# Mutating a helical minibinder against glutamyl-tRNA amidotransferase

The binder covers a mostly helical surface of glutamyl-tRNA amidotransferase from Silvanigrellaceae, where exposed methionines and aromatic rings lie among charged and polar side chains.

Target sequence: MTTIRETLTSDLKQALKNHDKELTGVLRMLISAIQYGQTAAKPIAELDAVLSYRKQLLDALEMFPKESEKYTQTENELKLVEKYVPRAPTEQELFEIIRNKISQTPPQEKINIGSIMKEIKQLYPTCDGKAVMTLIQKEVSLNK

Starting binder, 78 residues: SEEEKEKLILQINKEYKKLEKKVNKPAKKEEKEAKKAVKKNKSPKAKKKYKKVKRKTKRARVAMFFAWREMIRSVDDQ

The binder's first helix passes target Ser32, Tyr36 and Thr39. Its second runs from target Asp59, Glu62 and Met63, across Tyr53, to Met29 and Arg28. All structures and outcomes here are computed, and none is measured. Each round mutates the template, the best design so far, and is compared with it.

## Round 1: lysine 58 to leucine, arginine 69 to lysine

Predicted affinity increases, and both mutations enter the template. Leu58 gives up salt bridges to target Asp59 and Glu62 but still lies against them and Met63, suggesting that nonpolar contact suffices here. Lys69 retains the salt bridge to target Glu77 and adds a hydrogen bond to Tyr53. Either mutation could account for the gain.

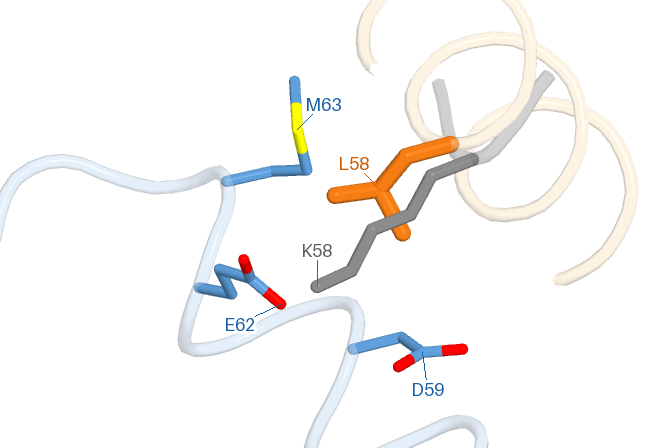
Lysine 58 to leucine, with the old side chain gray, the new one orange and target Asp59, Glu62 and Met63 blue. Dashes in these pictures mark polar contacts in a single prediction; the text goes by what most predictions agree on, which may be fewer bonds.

## Round 2: asparagine 13 to arginine, arginine 61 to histidine, isoleucine 72 to valine

This design is predicted to bind worse and is dropped. Arg13 loses asparagine's hydrogen bonds to target Gln35 and the Ser32 backbone. His61 forfeits the salt bridge to target Asp59, and the shorter Val72 touches target Met29 but no longer Ser32.

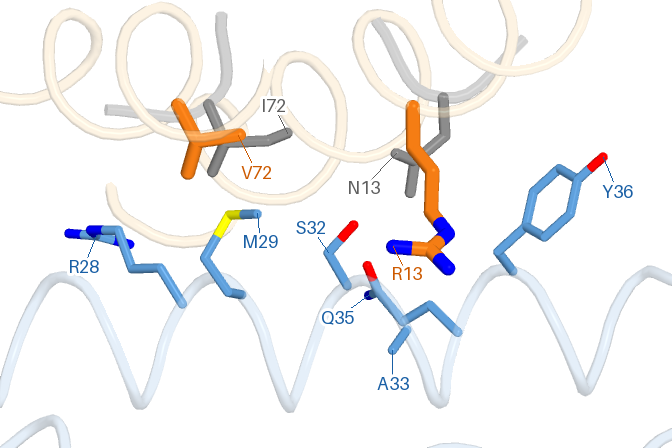
Asparagine 13 to arginine and isoleucine 72 to valine, with target Met29, Ser32, Gln35 and Tyr36.

## Round 3: leucine 10 to histidine, asparagine 13 to histidine, aspartate 76 to tyrosine

The design is predicted to bind better and becomes the template. His10 leaves target Gln35, while His13 rests against Gln35 and Tyr36 without asparagine's hydrogen bonds. Tyr76 lies against target Arg28, which loses its salt bridges to the binder. Rings may suit these broad side chains, although no mutation is isolated.

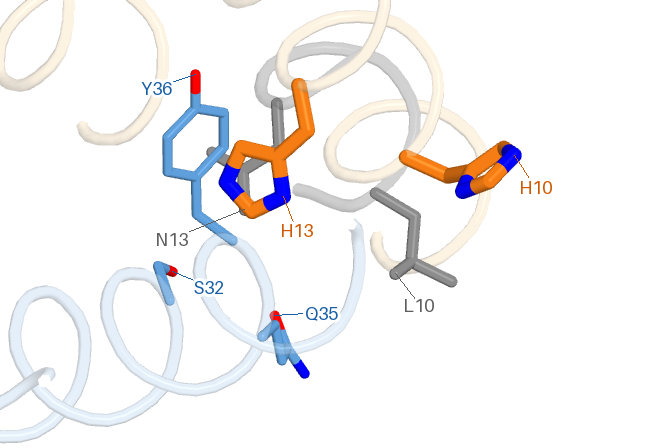
Leucine 10 and asparagine 13 to histidine, with target Ser32, Gln35 and Tyr36.

## Round 4: glutamate 2 to lysine, arginine 59 to lysine

Predicted affinity is essentially unchanged, so the template stays. Binder position 2 has no stable contact before or after. Lys59 meets target Met63 as arginine did, probably through the aliphatic stem they share.

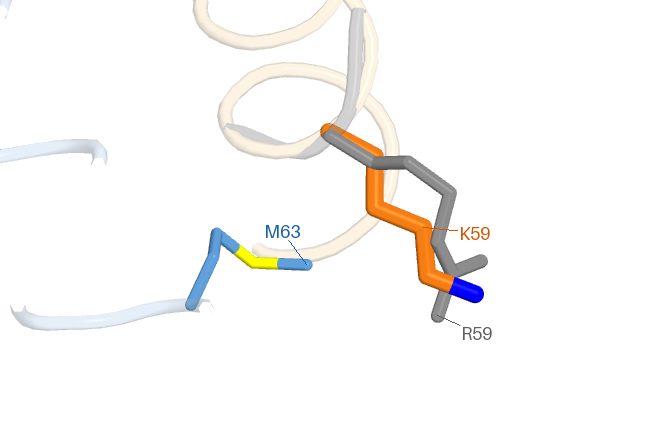
Arginine 59 to lysine, with target Met63.

## Round 5: lysine 35 to alanine, threonine 57 to valine, phenylalanine 66 to methionine

The model finds little difference, and none is kept. Binder positions 35 and 57 lie outside the interface. Met66 loses target Ala60 but preserves nonpolar contact with Phe64, which may be enough.

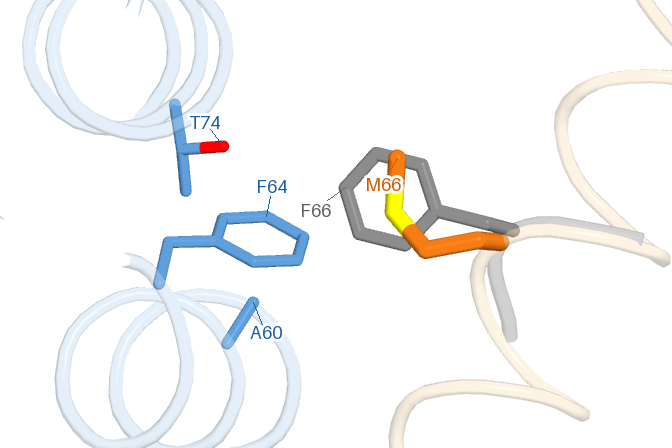
Phenylalanine 66 to methionine, with target Ala60, Phe64 and Thr74.

## Round 6: arginine 59 to lysine, phenylalanine 66 to methionine

Together these are expected to be neutral, leaving the template in place. Lys59 still touches target Met63, and Met66 target Phe64. As in round 5, Lys69 loses its hydrogen bond to target Tyr53, so that bond appears dispensable.

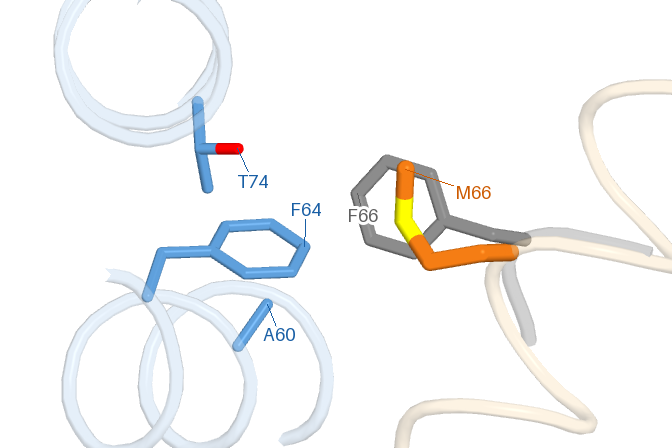
Phenylalanine 66 to methionine, with target Ala60, Phe64 and Thr74.

## Round 7: isoleucine 9 to serine, lysine 17 to tyrosine, lysine 69 to leucine

Predicted affinity decreases sharply, and the set is discarded. Ser9 gives up only marginal contact. Tyr17 touches target Tyr36 but loses lysine's hydrogen bonds to Thr39. Leu69 meets target Met29 and Tyr53 but cannot pair with Glu77, which turns to binder Arg73. The lost polar contacts may contribute jointly.

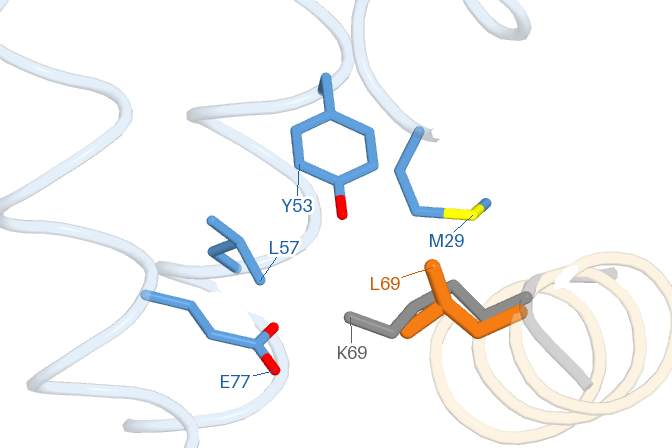
Lysine 69 to leucine, with target Met29, Tyr53, Leu57 and Glu77.

## Round 8: lysine 45 to alanine, alanine 67 to lysine

Predicted binding holds level, and the template stands. Both positions are on the binder's second helix, without lasting target contact in either form.

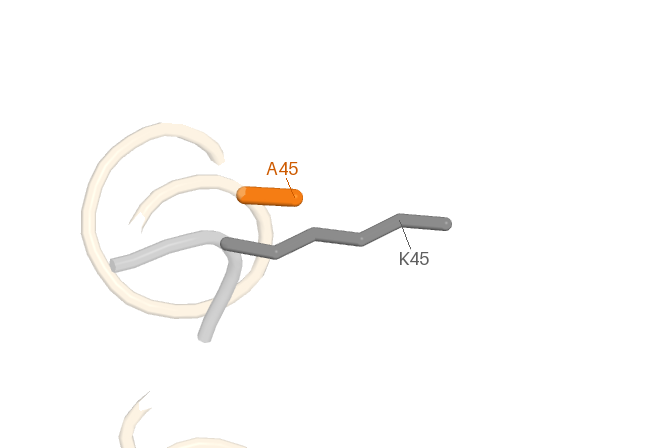
Lysine 45 to alanine, with no target residue close enough to draw.

## Round 9: arginine 61 to phenylalanine, phenylalanine 66 to histidine, lysine 69 to arginine

By the model, this variant is less likely to bind, so it is set aside. Phe61 loses the salt bridge to target Asp59. The more polar His66 leaves target Ala60 and Phe64 and only grazes Lys70. Arg69 still pairs with target Glu77, making the other mutations likelier causes.

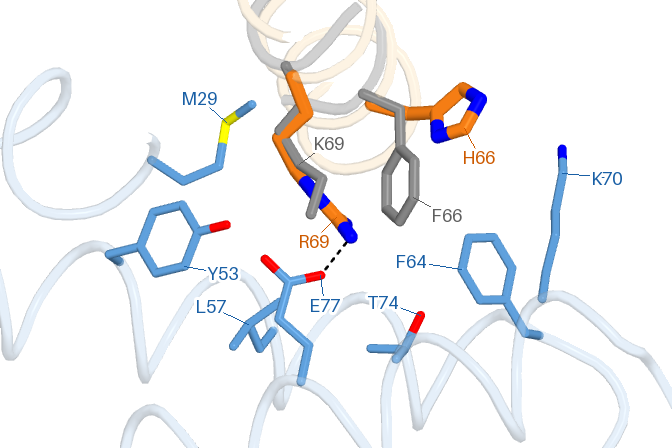
Lysine 69 to arginine and phenylalanine 66 to histidine, with target Tyr53, Phe64, Lys70 and Glu77.

## Round 10: lysine 39 to alanine, methionine 64 to isoleucine

Predicted affinity stays about the same, and neither is adopted. These binder positions remain off the interface, and a new hydrogen bond from binder Tyr16 to target Gln56 brings no evident benefit.

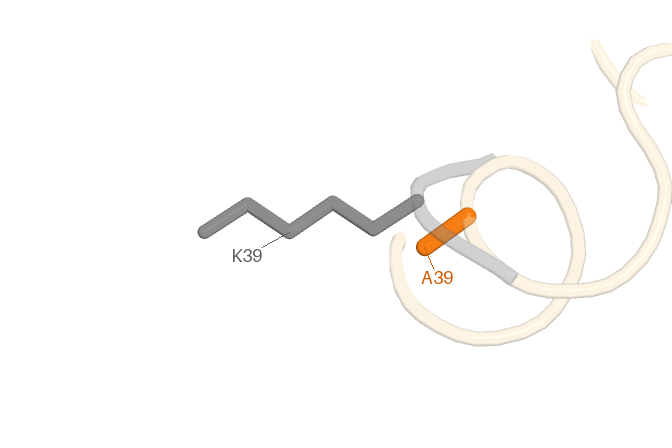
Lysine 39 to alanine, with no target residue near enough to show.

## Round 11: glutamate 20 to aspartate, arginine 59 to leucine, valine 62 to alanine

The combination is expected to hurt and is not kept. Asp20 loses the hydrogen bond to target Tyr36, while Leu59 maintains contact with target Met63. Valine spanned target Asp59, Ala60, Met63 and Phe64, but Ala62 reaches only Met63, probably leaving this patch underfilled.

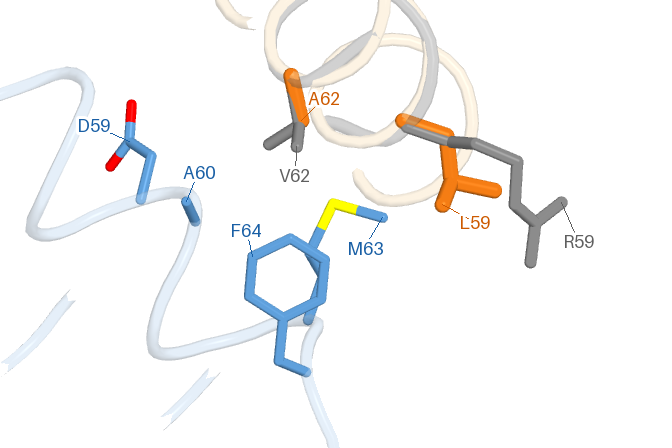
Valine 62 to alanine and arginine 59 to leucine, with target Asp59, Ala60, Met63 and Phe64.

## Round 12: histidine 13 to tyrosine, leucine 58 to isoleucine, tryptophan 68 to glutamine

This variant is predicted to bind far worse and is discarded. Tryptophan covered target Met29, Ser32, Ala33 and Tyr53, whereas Gln68 holds no stable contact. Tyr13 shifts toward target Ser32 and Ala33, and Ile58 loses target Glu62. Removing the large indole ring is the likeliest cause, though it is not tested alone.

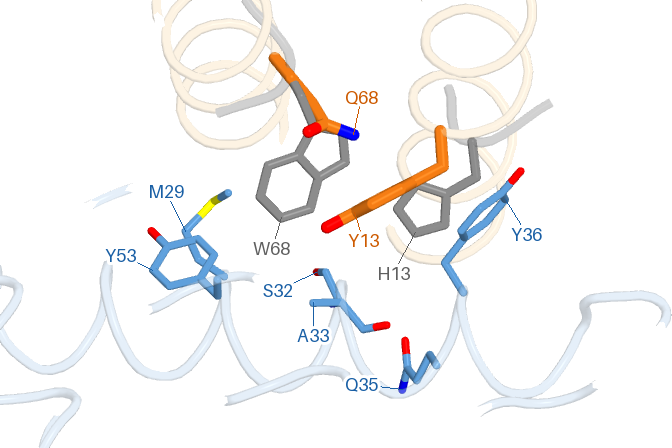
Histidine 13 to tyrosine and tryptophan 68 to glutamine, with target Met29, Ser32, Ala33, Tyr36 and Tyr53.

## Round 13: arginine 59 to methionine, phenylalanine 65 to tryptophan, tyrosine 76 to asparagine

A large decrease in predicted affinity leaves the template unchanged. Met59 retains target Met63, Trp65 retains target Tyr53, Gln56 and Leu57, and Asn76 gains a backbone hydrogen bond with target Arg28. These contacts do not explain the drop. The bulkier ring may displace the helix, since binder Val62, Lys69 and Ile72 all lose contacts.

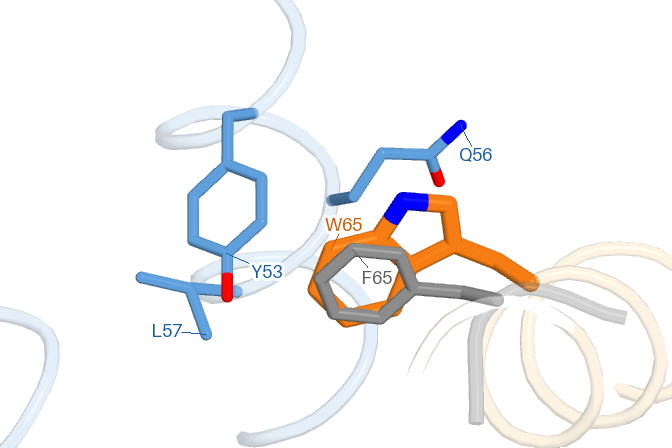
Phenylalanine 65 to tryptophan, with target Tyr53, Gln56 and Leu57.

## Round 14: leucine 58 to phenylalanine, phenylalanine 65 to aspartate, lysine 69 to arginine

Predicted affinity decreases, and the mutations are dropped. Phe58 keeps leucine's partners. Asp65 holds only target Gln56, abandoning Tyr53 and Leu57, whose nonpolar surface probably disfavors a carboxylate. Arg69 moves against those residues and cedes target Glu77 to binder Arg73.

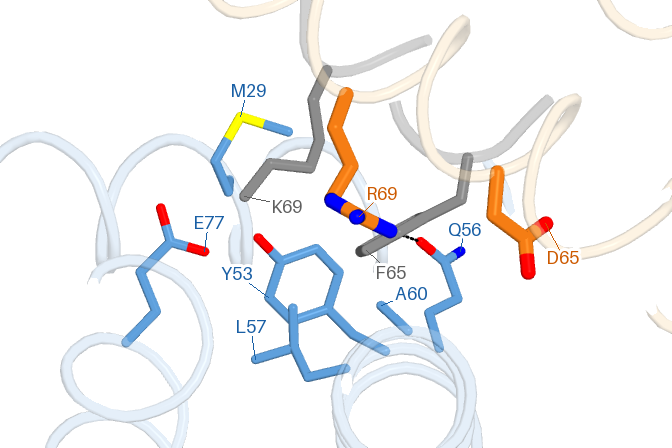
Lysine 69 to arginine and phenylalanine 65 to aspartate, with target Tyr53, Gln56, Leu57 and Glu77.

## Round 15: lysine 17 to threonine, arginine 73 to tyrosine

The pair is expected neither to help nor to hurt, and the template remains. Thr17 trades hydrogen bonds to target Thr39 for one to Tyr36, so the Thr39 bonds appear replaceable. Tyr73 settles against target Gly25 and Met29, where arginine only brushed Met29.

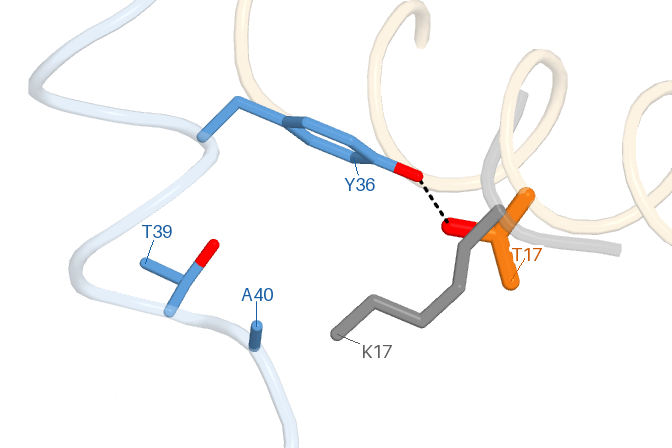
Lysine 17 to threonine, with target Tyr36, Thr39 and Ala40.

## Round 16: lysine 17 to glutamine, leucine 58 to glutamate, arginine 73 to valine

The model rates this design less likely to bind, and it is not retained. Gln17 keeps target Tyr36 and the hydrogen bond to the Thr39 backbone, while Val73 remains marginal. Glu58 loses leucine's packing and puts a negative charge near target Asp59, making repulsion a plausible cause.

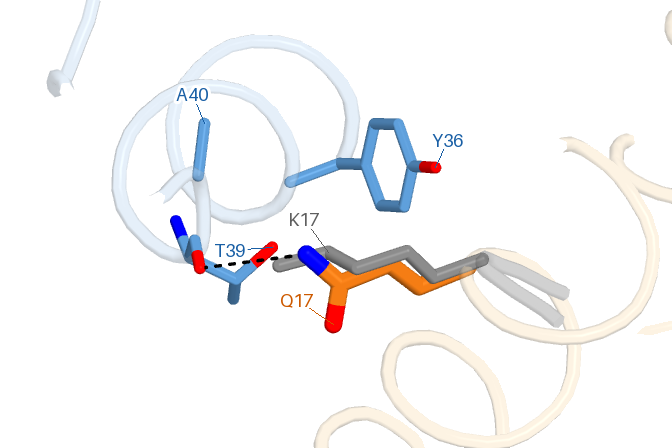
Lysine 17 to glutamine, with target Tyr36, Thr39 and Ala40.

## Round 17: glutamate 20 to aspartate, arginine 73 to glutamine

Predicted binding scarcely moves, so the template stays. Asp20 loses target Tyr36, and Gln73 slips away from target Met29. Tolerance of Asp20 points further toward Ala62 as the problem in round 11.

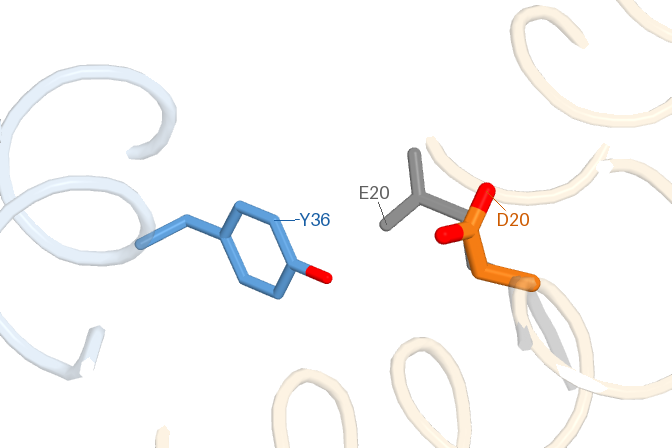
Glutamate 20 to aspartate, with target Tyr36.

## Round 18: phenylalanine 65 to tyrosine, isoleucine 72 to valine

These mutations are expected to hurt and are not kept. Tyr65 preserves phenylalanine's contacts and hydrogen-bonds to target Tyr53, while Lys69 loses its own bond there. Val72 loses target Ser32, as in round 2. Either the added hydroxyl or the shorter side chain may be responsible.

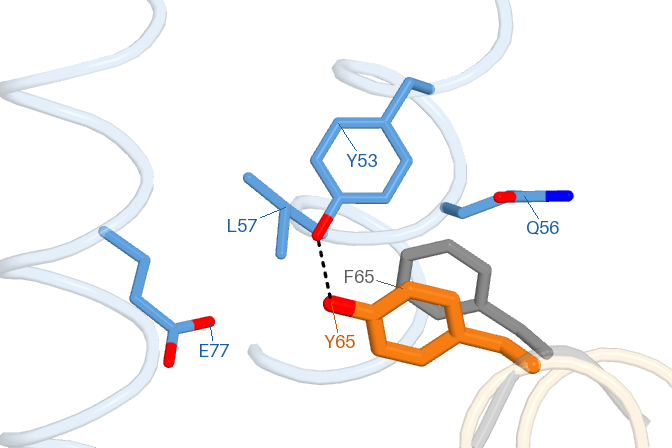
Phenylalanine 65 to tyrosine, with target Tyr53, Gln56, Leu57 and Glu77.

## The resulting design

The best design overall comes from round 3 and carries His10, His13, Leu58, Lys69 and Tyr76. It is predicted to bind better than the start, with a confidently modelled interface.

Final sequence: SEEEKEKLIHQIHKEYKKLEKKVNKPAKKEEKEAKKAVKKNKSPKAKKKYKKVKRKTLRARVAMFFAWKEMIRSVYDQ

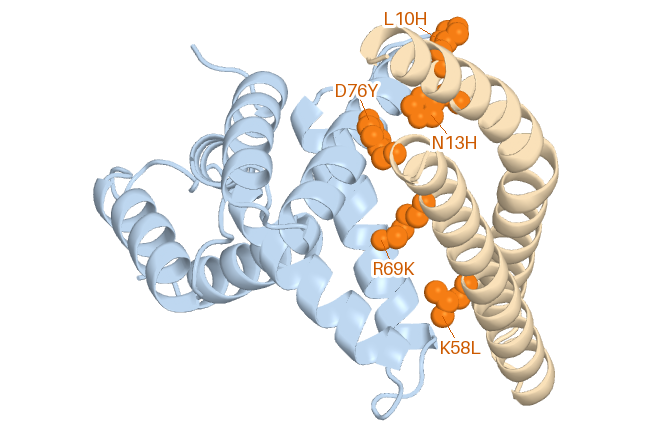
The final complex, with the target pale blue, the binder pale orange and side chains that differ from the start as orange spheres.

## What the target wants from a binder

With mutations tested only in groups, individual preferences remain inferences. The predictions favor a nonpolar core on the binder's second helix: Val62 against target Ala60 and Met63, Phe65 against Tyr53 and Leu57, phenylalanine or methionine at 66 against Phe64, and Trp68 and Ile72 over Met29 and Ser32.

Around that core, they favor Leu58 beside target Met63, Arg61 paired with Asp59, Lys69 paired with Glu77, Tyr76 against Arg28, and His13 against Gln35 and Tyr36. Binder positions 17, 20, 59 and 73 tolerate some substitutions, and changes away from the interface offer no predicted gain.

The predictions argue against smaller side chains at binder positions 62, 68 and 72, histidine at 66, and negative charge at 58 or 65. Every design that replaces Phe65, even with another aromatic residue, is predicted to bind worse.